The target was a glutaredoxin domain-containing protein from Bacillariophyta.

Target sequence: MYHSLFIATLLSSCSAFAPSSTSIQRHATPSNVVVIGAPSHVRHSTQLSMSATNDKIQSLVDENPVLLFMKGSKLFPQCGFSNTACQILQSYNIDFHTVDVLADDEVRQGVKVFSDWPTIPQLYVCGEFIGGSDIMIEMYQSGELGEMIEKAKADMM

Starting binder sequence: QLPSYRERMAVLRKFFEQYPDVPPEEARRLLREYIEERFPDHLPPYAQYFDEDVDIDILRELALR

All structures and outcomes described here were predicted by computation, and none was measured in an experiment.

With I58E, computed binding went down sharply. The binder's Ile58, in helix 4, had rested against target Lys112, Val113, Asp116, Trp117 and Pro118, whereas the variant could not be docked with confidence. Glutamate probably suited this spot poorly because it put a negative charge on a largely nonpolar patch, close to Asp116.

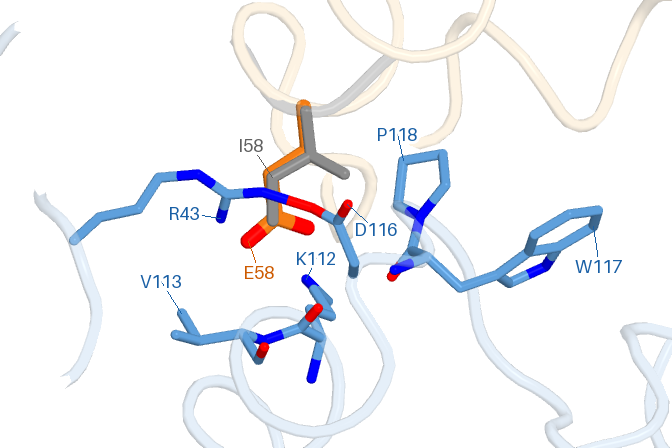
I58E overlaid on the parent's pose near target Lys112, Val113, Asp116, Trp117 and Pro118, with the old side chain gray, the new one orange and target residues blue. Throughout, dashed lines are the polar contacts of just the one model drawn; a bond that most other predictions lack is treated as absent in the text.

D51Q left computed binding about the same. Binder Asp51, in a loop, had formed a salt bridge with target Lys71. The neutral glutamine lay against target Phe81 instead, and binder Arg8 gained packing on target Asp134. The bridge thus seemed dispensable, or at least replaceable. The parent sequence was kept.

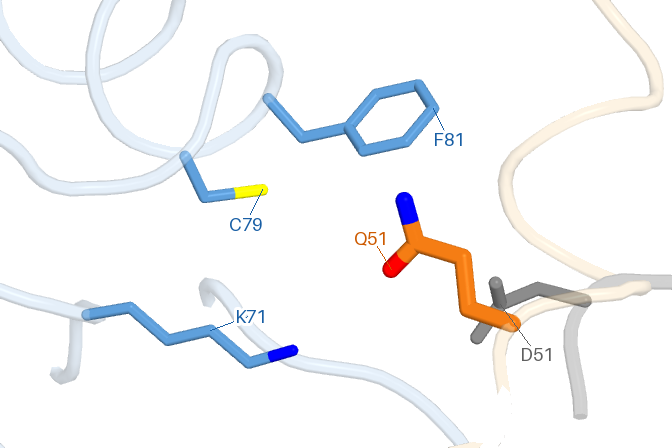
D51Q with target Lys71, Cys79 and Phe81.

S4L+D53K+E61A was strongly disfavored by the calculation. No reliable binding mode emerged. In the parent sequence, Ser4 had only grazed target Glu138, and Glu61 had sat near the like charge of target Asp116. Loop residue Asp53, however, had formed salt bridges with target Lys71, Arg108 and Lys112. Placing lysine in that positive cluster was the likeliest cause, although it was not tested alone.

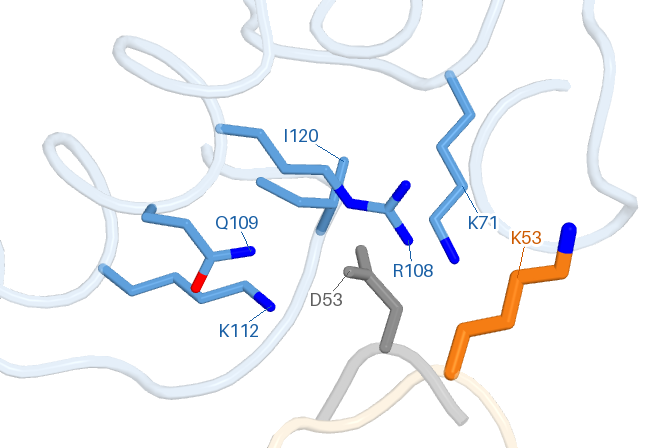
D53K with target Lys71, Arg108, Gln109 and Lys112.

E33Q was level with the parent sequence by the score and was not adopted. Position 33, in helix 2, made no lasting contact with the target as either glutamate or glutamine. The salt bridge between binder Arg65 and target Asp116 disappeared at no apparent cost.

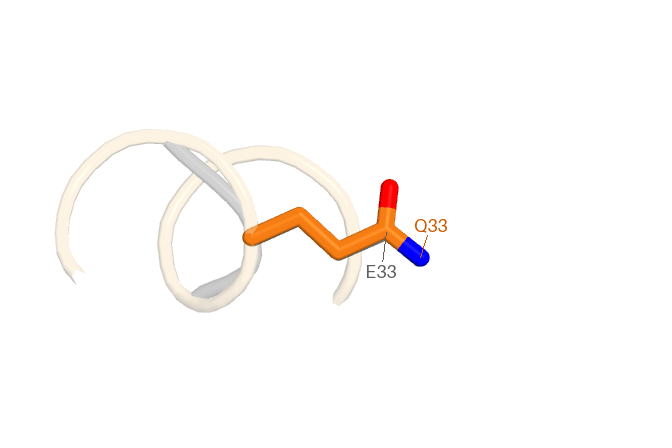
E33Q with the parent overlaid on the variant's pose and no target residue near enough to show.

For D51E, the calculation again found no real difference, and Asp51 stayed. Glutamate kept the negative charge, yet the longer side chain lost the bridge to target Lys71 and only brushed Phe81. As with glutamine, giving up this ion pair appeared to matter little.

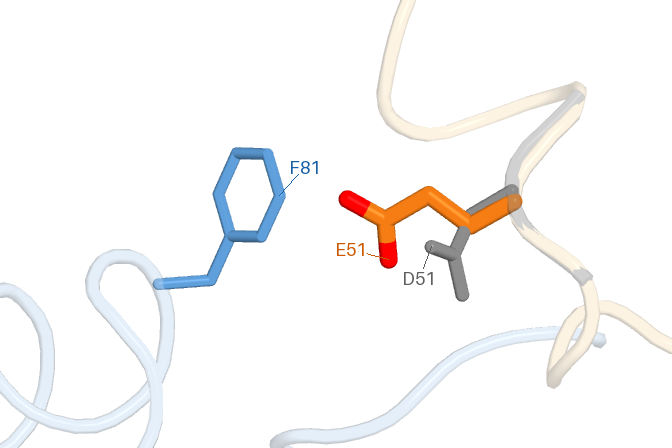
D51E near target Phe81, with the parent overlaid on the variant's pose.

D51E+D53P+I58M was expected to be a much weaker binder. Its placement on the target was uncertain. Since D51E had been tolerated alone, suspicion fell on the other substitutions. Proline removed the charge that Asp53 had offered to target Lys71, Arg108 and Lys112, and it lacks a backbone NH for hydrogen bonding. Methionine replaced the branched Ile58 with a longer, more flexible chain. Their effects could not be separated.

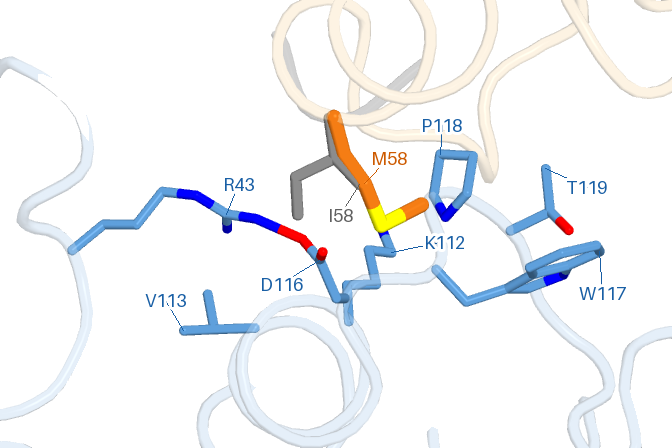
I58M overlaid on the parent's pose, with target Lys112, Val113, Asp116, Trp117 and Pro118.

S4A+R8Q+L62V was inferior by the score. Ala4 skimmed target Glu138 much as serine had, while Gln8, in helix 1, reduced the salt bridge with target Asp134 to a hydrogen bond. In helix 4, Leu62 had covered target Trp117 and Pro118, but the shorter valine merely grazed Asp116. The binder also shifted, and its Tyr49 lost a hydrogen bond to Asp134. Reduced nonpolar packing was one plausible contributor.

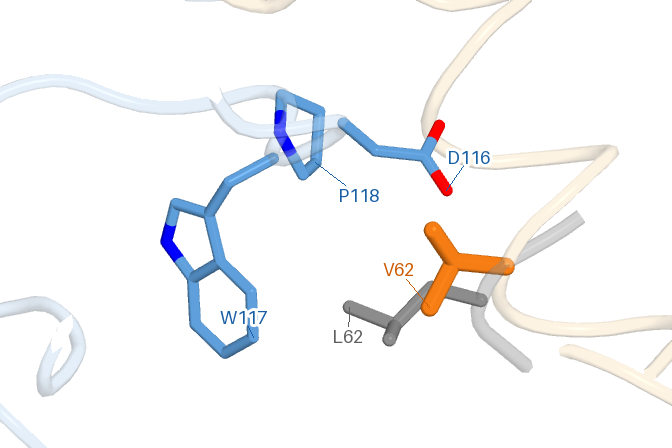
L62V with target Asp116, Trp117 and Pro118.

Computed binding fell steeply with Y5I+E52L+D55V. The prediction gave no trustworthy complex. Binder Tyr5, in helix 1, had laid its ring against target Trp117 and Ile135, and loop residue Asp55 had packed on target Pro118 with a backbone-to-backbone hydrogen bond. Glu52 had no persistent partner. Losing the ring could have hurt, as could a β-branched valine altering the loop backbone, but neither was isolated.

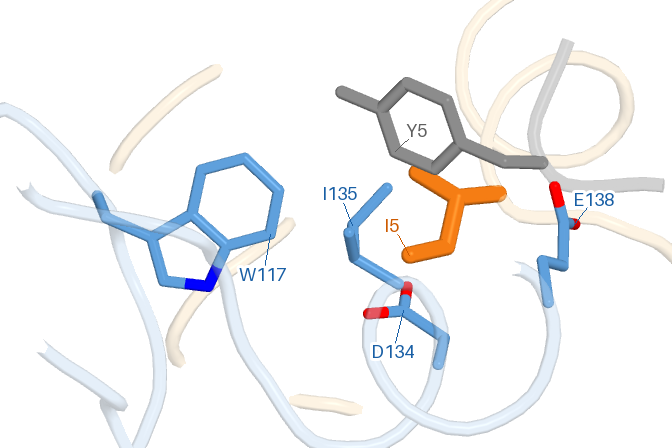
Y5I overlaid on the parent's pose, with target Trp117, Asp134, Ile135 and Glu138.

Y5F was favored by the calculation and became the parent sequence. Like tyrosine, Phe5 packed against target Trp117 and Ile135 and kept the backbone hydrogen bond to Glu138. The contacts therefore did not explain the gain, though they suggested that the ring was useful and its hydroxyl unnecessary.

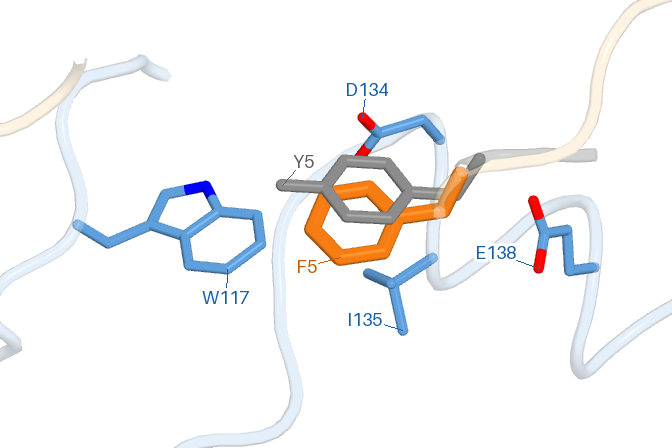
Y5F with target Trp117, Asp134, Ile135 and Glu138.

With E52P, computed binding went up, and the substitution was carried forward. Neither glutamate nor proline engaged the target steadily, and binder Arg8 even lost its salt bridges to target Asp134 and Glu138. Any benefit was presumably indirect. Proline restricts the backbone and may have steadied the loop that presents the binder's Asp51, Asp53 and Asp55.

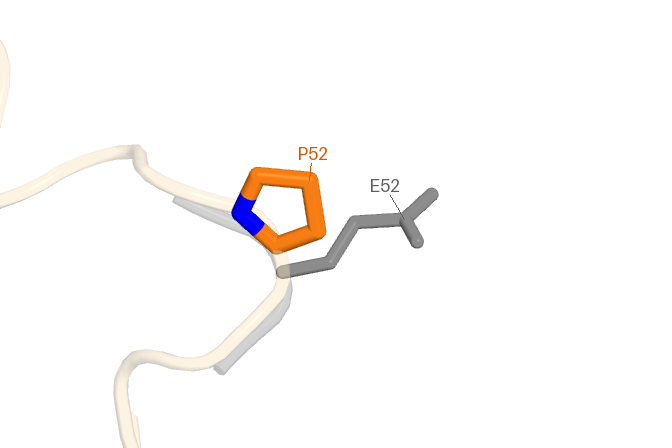
E52P, with no target residue close enough to appear.

L62R was far inferior to the new parent sequence by the score. Arginine formed a salt bridge with target Asp116, hydrogen-bonded to its backbone and still touched Trp117, while binder Arg8 regained its bridges. However, leucine's packing on target Pro118 was lost and the binder moved. Valine had also given up that packing, which suggested that a well-fitted nonpolar side chain was worth more here than added polar contacts.

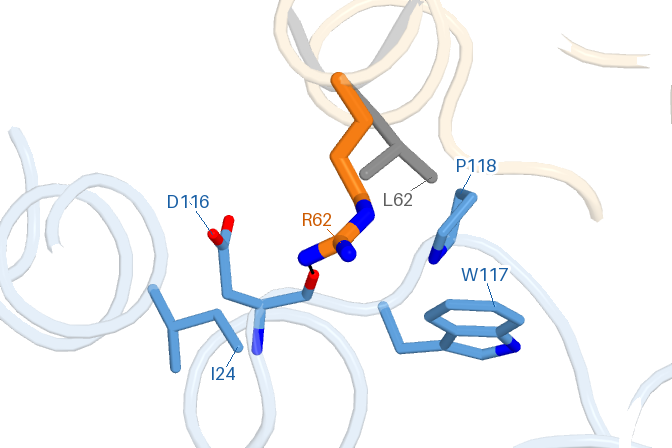
L62R with target Asp116, Trp117 and Pro118, the parent overlaid on the variant's pose.

Q48E+E61R+L62R was expected to be a weaker binder than the parent sequence. In helix 3, Gln48 had packed on target Phe81 and Asp134. Glu48 kept Phe81 and hydrogen-bonded to target Thr119, Ser133 and the Asp134 backbone, but brought its charge close to that aspartate. Arg61 turned a like-charge pairing with target Asp116 into a salt bridge, while Arg62 again missed Pro118. The drop was smaller than with L62R alone, hinting that one or both of the other substitutions compensated.

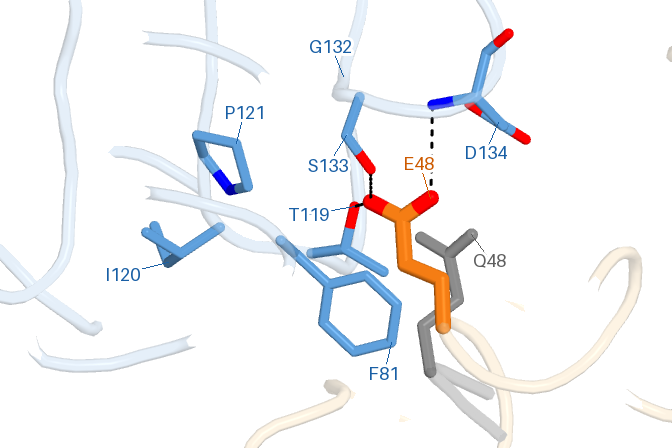
Q48E with target Phe81, Thr119, Ser133 and Asp134.

The calculation strongly disfavored D51H. The variant had no dependable docked position. Loss of the bridge to target Lys71 was an insufficient explanation, since glutamine and glutamate had lost it harmlessly. The rigid imidazole ring may have fitted this loop poorly, perhaps especially beside Pro52, which those earlier variants lacked.

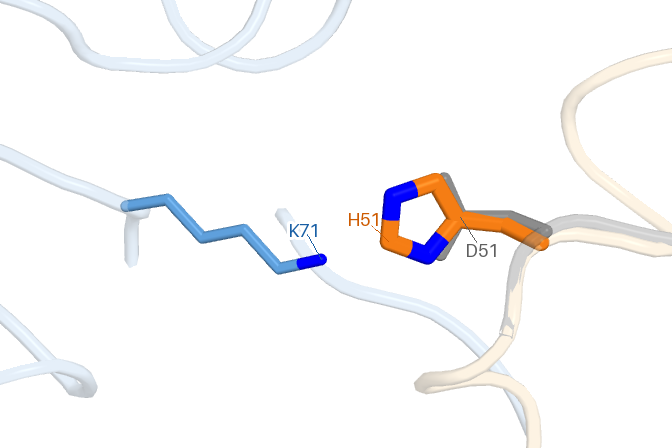
D51H overlaid on the parent's pose beside target Lys71.

F5H+Q48E+D51H also sent computed binding far down. Again no convincing complex was found, so the new side chains could not be assigned contacts. The substitutions affected the binder's ring on target Trp117, its contact with Phe81 and its bridge to Lys71. Because D51H had produced a similar result alone, this variant said little about the other two.

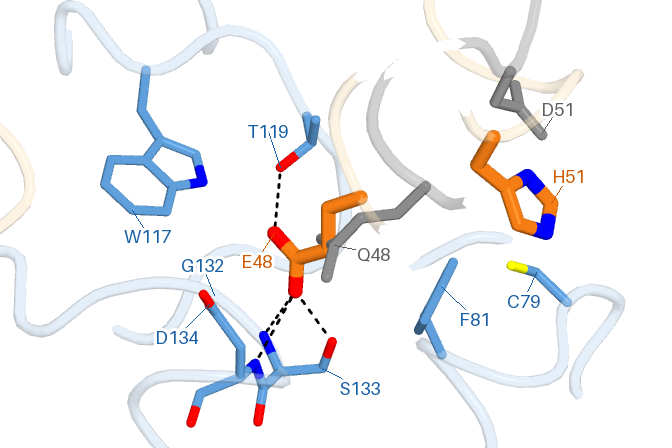
Q48E and D51H with target Cys79, Phe81, Thr119, Ser133 and Asp134.

Q48E by itself was inferior by the score. Glutamate stayed on target Phe81 and added packing and a hydrogen bond with Thr119, while binder Arg8 recovered its bridge to target Asp134. Nevertheless, a neutral amide packed against Asp134 had become a carboxylate near it, and the repulsion may have outweighed the additions. Gln48 was retained.

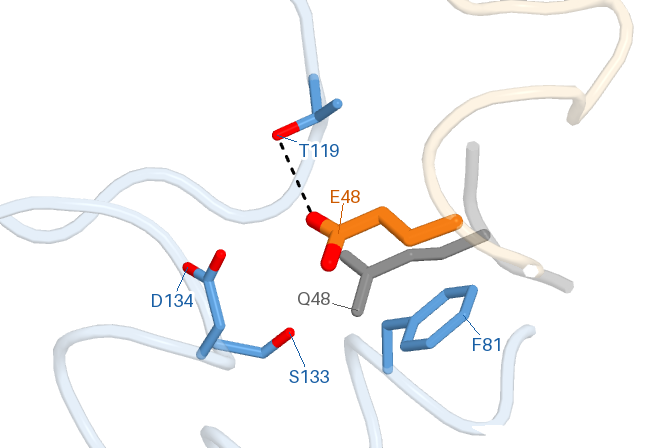
Q48E with target Phe81, Thr119, Ser133 and Asp134.

F5H+Q48E+E61R was expected to be a stronger binder and replaced the parent sequence. His5 preserved the ring packing on target Trp117, Asp134 and Ile135 and added a hydrogen bond to Asp134. Arg61 formed a salt bridge with target Asp116, where glutamate had faced a like charge. Glu48 again engaged target Phe81 and Thr119 while lying near Asp134, and binder Val54 gained packing on Thr119. Since Q48E alone had been disfavored, the gain probably came from His5, Arg61 or the combination.

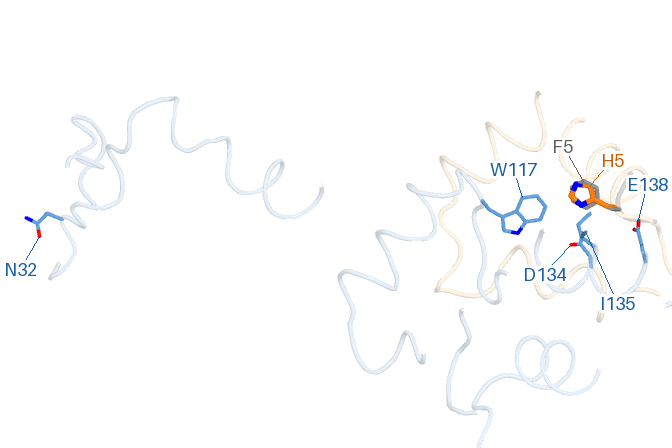
F5H with target Trp117, Asp134, Ile135 and Glu138.

D21N+V22A+E33Q made no appreciable difference to computed binding and was not carried forward. Loop positions 21 and 22 and helix 2 position 33 had no regular target contact before or after. The pose shifted and binder Asp53 lost its packing on target Lys71 and Arg108, though no loss of its salt bridges was seen.

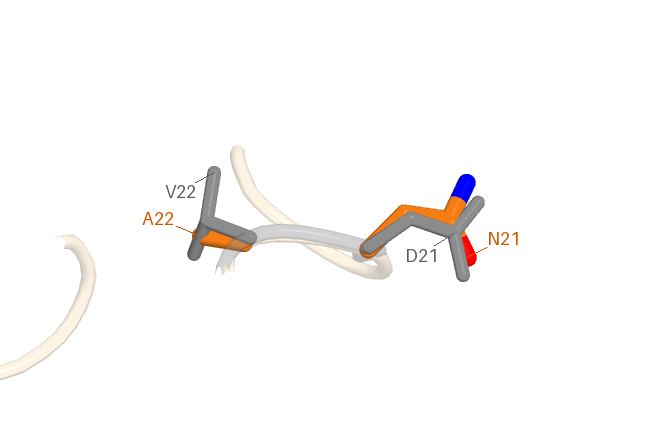
D21N and V22A with the parent overlaid on the variant's pose and no target residue in range.

Computed binding went down with E48D, so Glu48 remained. Aspartate still packed on target Phe81 but lost the packing and hydrogen bond with Thr119. It also escaped the close approach to Asp134, yet that relief evidently did not make up the difference. Being shorter than both glutamate and glutamine, it probably could not reach enough of this surface.

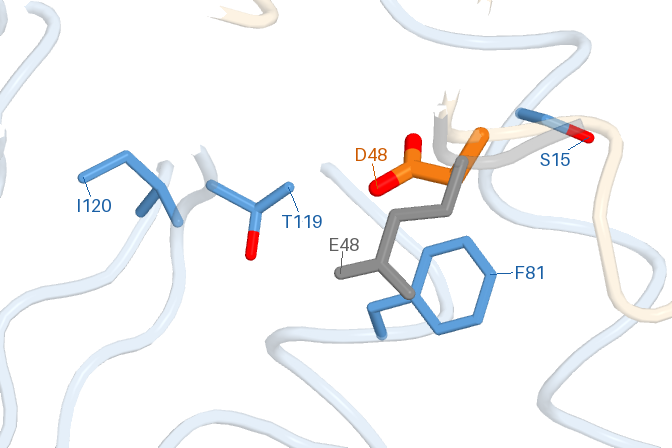
E48D near target Phe81, Thr119 and Ile120, with the parent overlaid on the variant's pose.

The best design overall carried Y5H+Q48E+E52P+E61R relative to the start. It was far superior to the starting binder by the score, and its interface was predicted with confidence.

Final binder sequence: QLPSHRERMAVLRKFFEQYPDVPPEEARRLLREYIEERFPDHLPPYAEYFDPDVDIDILRRLALR

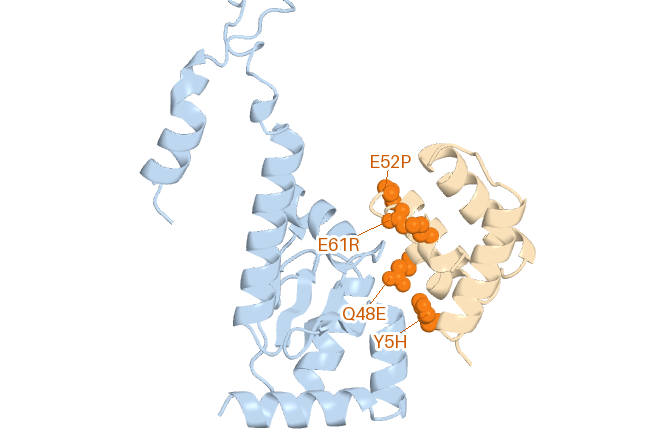
The whole final complex, with the target pale blue, the binder pale orange and the side chains that differ from the start as orange spheres.

Taken together, the predictions favored nonpolar cover for the target's Trp117 and Pro118, supplied by binder Ile58 and Leu62, with Leu59 also on Pro118. They favored a ring at binder position 5 against target Trp117 and Ile135. Phenylalanine was preferred to tyrosine, and histidine, which also hydrogen-bonded to Asp134, featured in the best combination.

Around that core, the favored designs matched the target's charges, with binder Asp53 facing Lys71, Arg108 and Lys112, and binder Arg61 facing Asp116, although neither position was tested alone. In the loop, proline was favored at 52, and the backbone of Asp55 paired with target Pro118. Position 48 did better with a long polar side chain on target Phe81, with glutamine preferred to glutamate in isolation and glutamate preferred to aspartate. Position 51 accepted aspartate, glutamate or glutamine, while positions 21, 22 and 33 appeared to matter little.

The calculations argued against glutamate at 58, arginine at 62 and histidine at 51, and less directly against removing the acid at 53, removing the ring at 5 or shortening Leu62. Extra salt bridges did not make up for lost nonpolar packing in the predicted binding.